# A minibinder for the DUF1266 domain-containing protein from Delftia

Target sequence: MPDGLRQRWFTLDLQRLQAGDDPHAAMAFACARVAFHVRCAWLLGWVDEALHQQILHLNACRARDCFDSWQAFGLAYARGRSQWLARGRADVLGRSVTPEQVQQWVADPRHPWHAMPWQQQAIR

Starting binder, 91 residues: MKKEAKKRRIEVPRRLVEFMANPAVMPTEEEREIMKRFGRALAKAFGLTPFEVLDILGDGRVEKLEYDPEKHKELAEALDALEKMLKRREQ

The target's site is largely helical, with hydrophobic residues such as Trp9, Phe36 and Leu43, a loop carrying Val92 and Leu93, and several arginines. The binder meets it with three helices and a loop. Every structure and every judgment of binding here is computed, not measured.

## The binder's face toward target Leu43 and Leu44

Where does Leu57Phe stand against the starting design in predicted binding?

Prediction: About level. In helix 3, Leu57 only grazes target Leu44, Val92 and Leu93, and the larger ring merely brushes the last two. The edit is not kept.

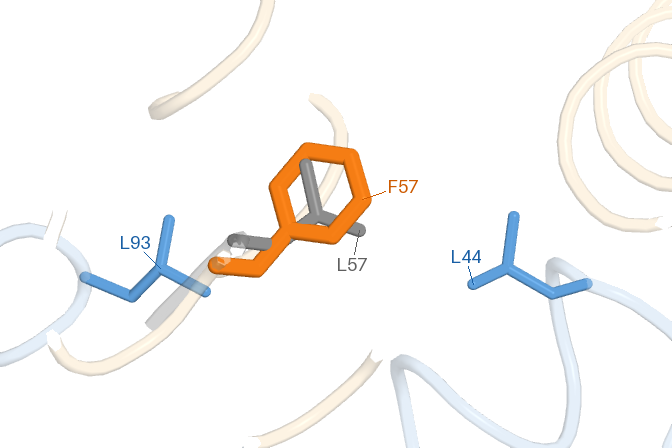
Leu57Phe near target Leu44 and Leu93, with the old side chain gray, the new one orange and target residues blue. In every panel, a dashed line is a polar contact in that particular model; the text goes by what most predictions agree on, which may be fewer bonds.

Is Met35Leu expected to increase affinity?

Prediction: No real change. Either side chain rests against target Leu43 from helix 2, so leucine seems to do the same hydrophobic job. Met35 stays.

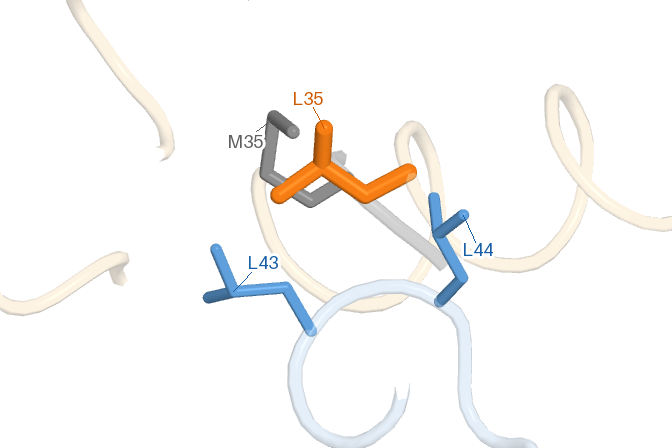
Met35Leu with target Leu43 and Leu44.

## Across the helices and loop

Does Met20Phe/Pro50Phe improve the modelled fit?

Prediction: No, binding worsens. In helix 1, Phe20 keeps methionine's contacts with target Cys40 and Leu43 but loses Leu93, and binder Phe19 loses its backbone hydrogen bond to target Arg39. In helix 3, Phe50 adds target Trp9 to proline's contact with Trp46. Either ring could be responsible, and both are dropped.

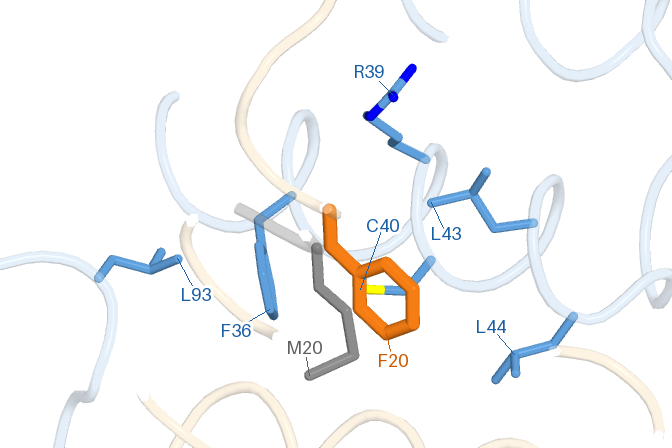
Met20Phe with target Arg39, Cys40, Leu43 and Leu93.

Would Arg32Pro/Gly58Phe make modelled binding worse or better?

Prediction: Worse. Arg32 lies against target Trp42 and Leu43 and hydrogen-bonds to the Trp42 backbone. Proline cannot make that bond and may strain helix 2. In helix 3, Phe58 gains contacts with target Phe36, His37 and Cys40, but the pair still loses ground and is discarded.

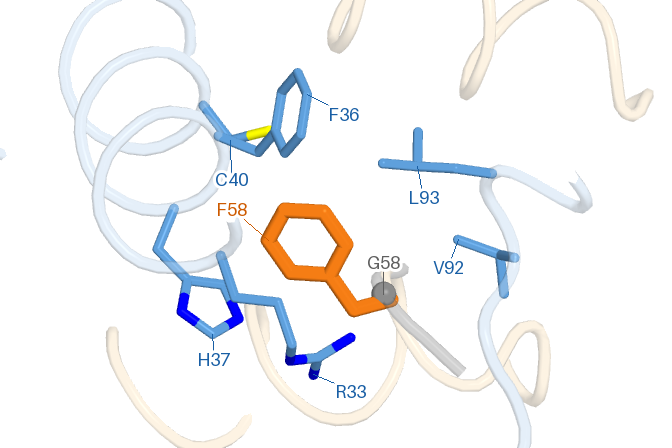
Gly58Phe with target Phe36, His37, Cys40 and Val92.

Should Asn22Gln/Phe51Ile count as a predicted downgrade?

Prediction: Yes. Loop residue 22 bonds to target Arg39 through its backbone with either side chain. In helix 3, Phe51 spans target Arg8, Trp9 and Leu12, whereas isoleucine reaches only Leu12. Losing the broad ring is a plausible cause, though it is not tested alone. Neither edit stays.

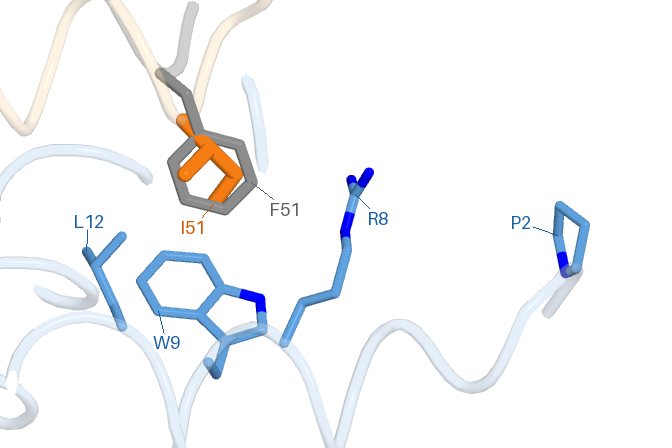
Phe51Ile with target Arg8, Trp9 and Leu12.

Where does Pro27Val place the design in predicted binding?

Prediction: Roughly level with the best design so far. This loop proline touches target Trp42 and Leu43. Valine holds only Leu43, which suggests that its Trp42 contact is dispensable. The starting design remains in place.

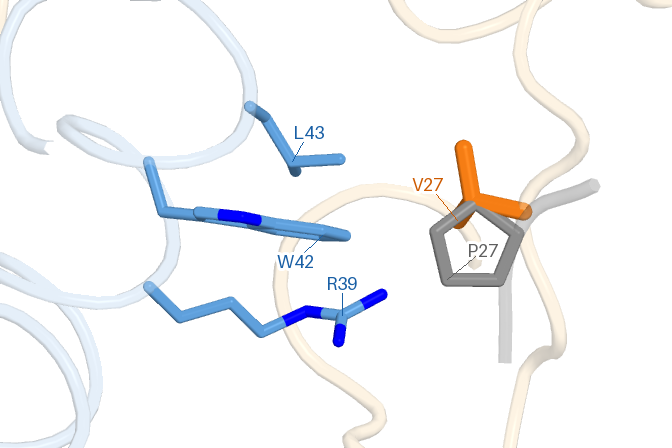
Pro27Val with target Trp42 and Leu43.

## The middle of helix 3

Is Asp55Gln expected to raise affinity?

Prediction: Yes, an increase is expected. Asp55 makes only glancing contact with target Arg16, while glutamine settles against Leu12 and, in later models, hydrogen-bonds to His37. A longer, neutral side chain seems to suit this partly hydrophobic spot. Binder Asp59 also gains a salt bridge to target Arg33, but that appears with Leu57Phe and Met35Leu too, without benefit. Gln55 is carried forward in the new best design so far.

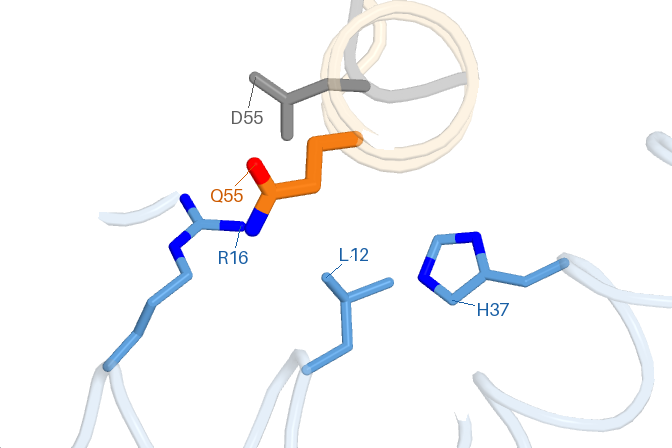
Asp55Gln with target Leu12, Arg16 and His37.

Does Leu54Met improve modelled complementarity?

Prediction: No, binding weakens. Leu54 nestles among target Trp9, Cys40, Ala41 and Trp46, and its backbone hydrogen-bonds to His37. Methionine touches His37 but gives up that bond and the Trp46 contact. The pocket appears to prefer leucine's branched shape, so Leu54 stays.

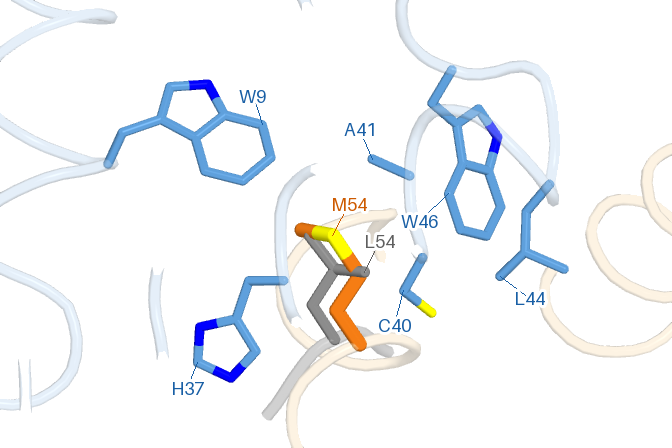
Leu54Met with target Trp9, His37, Cys40, Ala41 and Trp46.

## Around target Arg39 to Trp46

Would Met20Asp make the predicted binding worse or better?

Prediction: Worse. Aspartate gains a salt bridge to target Arg39 and a hydrogen bond to the Cys40 backbone, but loses methionine's contact with Phe36. These bonds probably do not repay the cost of stripping water from a charge beside hydrophobic residues. Met20 is retained.

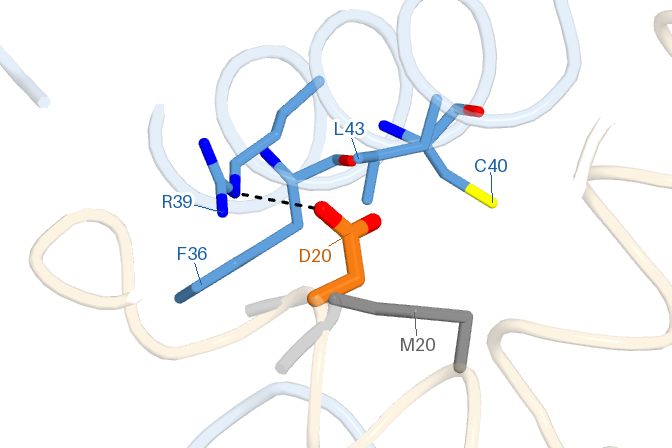
Met20Asp with target Phe36, Arg39, Cys40 and Leu43.

Is Lys36Tyr/Val53Ala a predicted step down from the best design so far?

Prediction: Yes, a downgrade. In helix 2, Tyr36 adds target Leu43 to lysine's contacts with Leu44 and Gly45. In helix 3, Ala53 still meets target Trp46, though with less hydrophobic surface than valine. The contacts do not clearly explain the loss, and both edits are left behind.

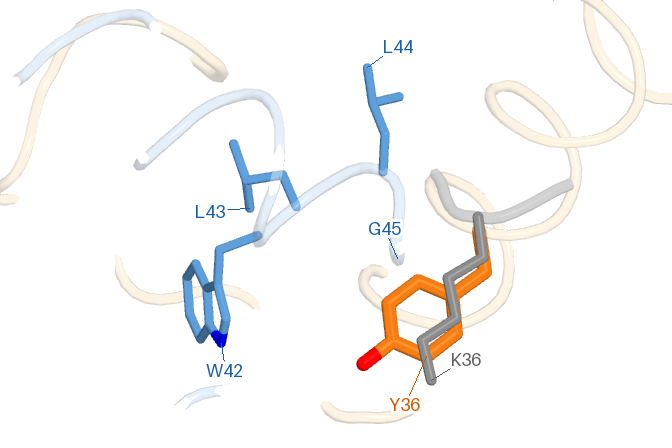
Lys36Tyr with target Leu43, Leu44 and Gly45.

How does Met35Ile compare with the best design so far in modelled binding?

Prediction: It falls behind. Both side chains touch target Leu43 and Leu44, but binder Phe19 loses its backbone bond to target Arg39. Since leucine is tolerated here, isoleucine's branching close to the backbone may be the difficulty. Met35 stays.

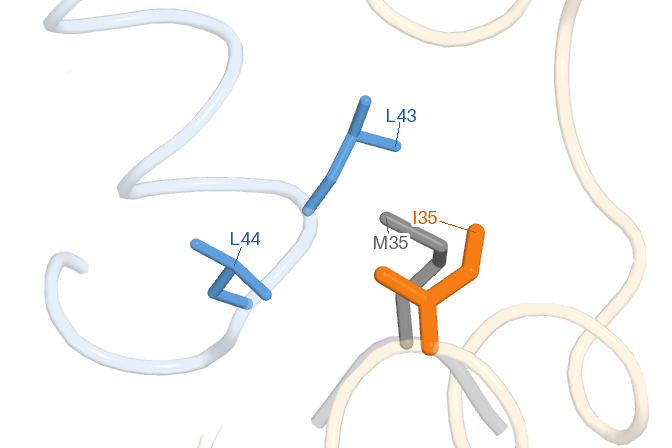
Met35Ile with target Leu43 and Leu44.

## The surface beside target Trp9 and His37

Is Leu54Ala expected to strengthen binding?

Prediction: No, a large decrease is expected. Alanine loses target Trp9, Cys40 and Trp46 and only skims His37 and Ala41. Its methyl group probably leaves the pocket mostly empty, and the edit is rejected.

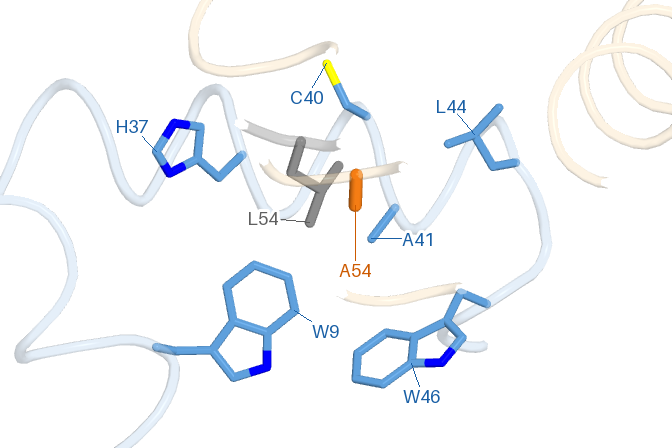
Leu54Ala with target Trp9, His37, Cys40, Ala41 and Trp46.

Does Phe51Asp/Leu54Tyr give a better modelled fit?

Prediction: No, binding declines. Asp51 trades the ring's contacts for a salt bridge to target Arg8. Tyr54 touches target Trp9, His37 and Ala41 but misses Cys40 and Trp46. Both give up hydrophobic contacts, so either may contribute, and neither is kept.

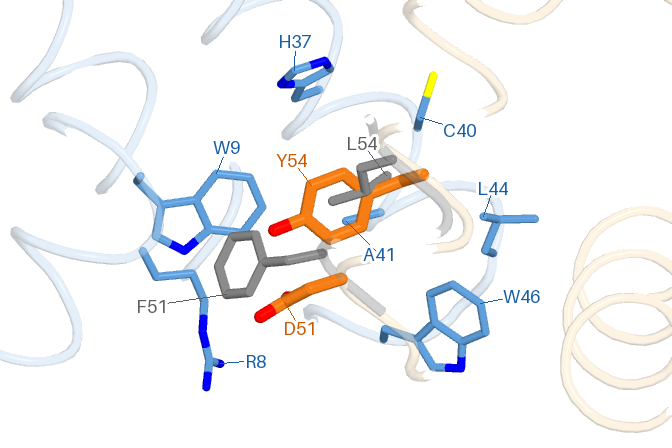
Leu54Tyr and Phe51Asp with target Arg8, Trp9, His37, Cys40 and Trp46.

Would Arg32Val/Leu54Asp leave predicted binding worse or better?

Prediction: Far worse. Val32 loses arginine's hold on target Trp42. Asp54 hydrogen-bonds to target His37 but abandons Trp9, Ala41 and Trp46, and binder Gly58 loses its backbone bond to target Val92. A charge in the hydrophobic pocket is probably costly, although the edits' shares are unknown. Both are dropped.

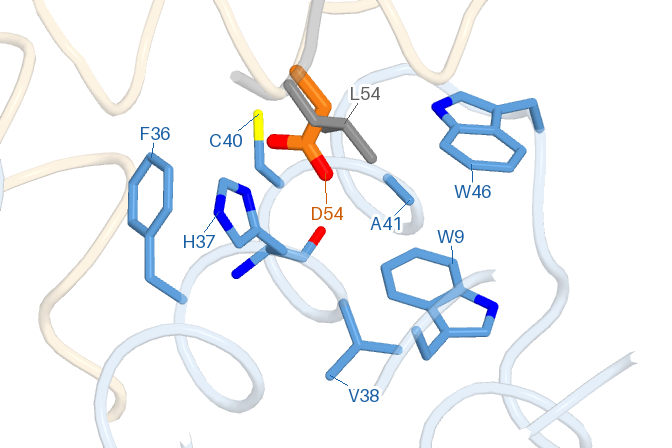
Leu54Asp with target Trp9, His37, Cys40, Ala41 and Trp46.

## Helices 1 and 3 along the site's edge

Should Arg14Met/Gly58Ala be considered a predicted downgrade?

Prediction: No, an upgrade. In helix 1, Arg14 has no lasting target contact, while methionine lightly touches target Val92 and Arg95 and removes a positive charge near that arginine. Ala58 gives up glycine's backbone bond to target Arg33 but meets Phe36 and keeps the backbone bond to Val92, which binder Asp59 now bonds to as well. Alanine may also steady helix 3. Neither edit can be credited alone, and both join Gln55 in the best design so far.

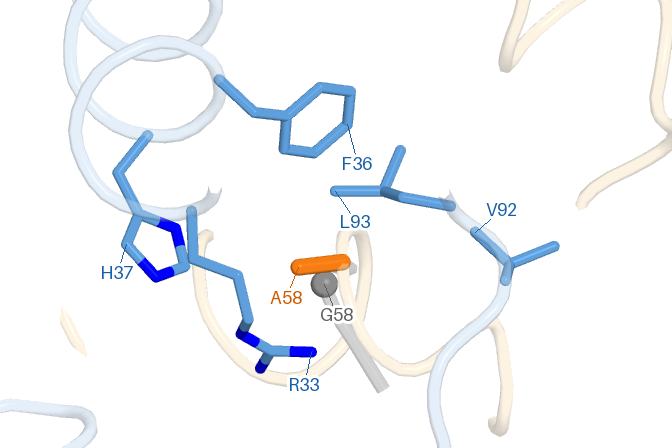
Gly58Ala with target Arg33, Phe36 and Val92.

Where does Phe51Leu/Gln55Arg stand in predicted binding?

Prediction: Behind the best design so far. Leu51, like isoleucine earlier, keeps only target Leu12. Arg55 loses glutamine's hydrogen bond to target His37 and brings a positive charge close to Arg16. Lost ring contacts and repulsion could both matter, and the pair is set aside.

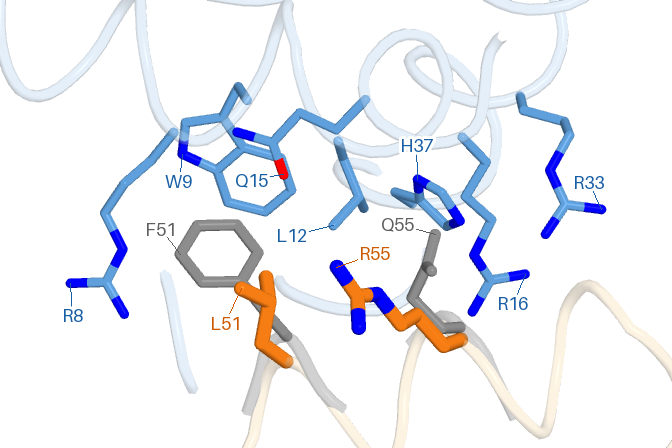
Gln55Arg and Phe51Leu with target Arg8, Trp9, Leu12, Arg16 and His37.

Is Val17Leu/Leu57Met expected to increase affinity?

Prediction: No, little change is expected. Residue 17 in helix 1 still leans on target Val92, and residue 57 on Phe36. These conservative hydrophobic swaps seem to be tolerated, but are not carried forward.

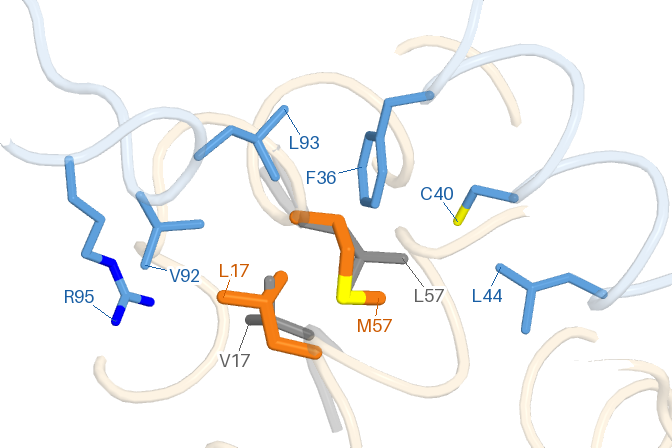
Leu57Met and Val17Leu with target Phe36 and Val92.

## What this target wants

The best design overall carries Arg14Met/Asp55Gln/Gly58Ala. It is predicted to bind far better than the start, with a confidently modelled interface.

Final sequence: MKKEAKKRRIEVPMRLVEFMANPAVMPTEEEREIMKRFGRALAKAFGLTPFEVLQILADGRVEKLEYDPEKHKELAEALDALEKMLKRREQ

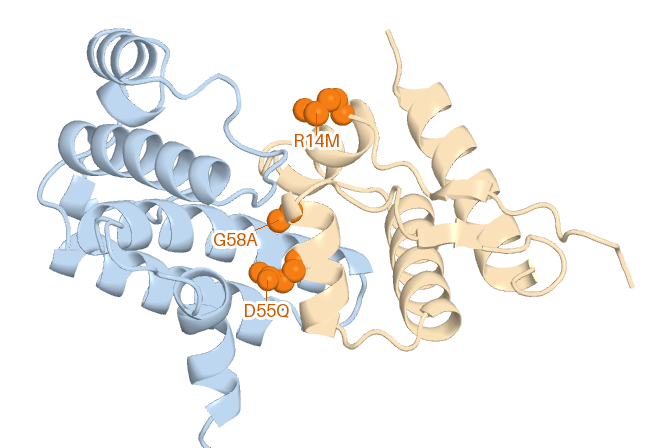
The final complex, with the target pale blue, the binder pale orange and side chains that differ from the start as orange spheres.

The predictions most clearly favor leucine at binder position 54, among target Trp9, Cys40, Ala41 and Trp46. Methionine fares worse there, and alanine far worse. They also favor methionine at 20, against target Phe36, Cys40 and Leu43, and neutral glutamine at 55, beside target His37.

Paired edits give less certain support to an aromatic ring at 51, arginine at 32 for the bond to target Trp42, and methionine at 14 together with alanine at 58. Binder backbone bonds complete the modelled interface, from 19, 20, 22 and 25 to target Arg39 and from 58 and 59 to target Val92. Positions 17, 27, 35 and 57 accept some hydrophobic substitutions, though isoleucine at 35 is disfavored.

The predictions argue against shrinking residue 54, putting aspartate on hydrophobic patches even when it forms a salt bridge, and probably placing positive charge near target Arg16. Added aromatic bulk brings no predicted gain in any trial, even where it makes new contacts.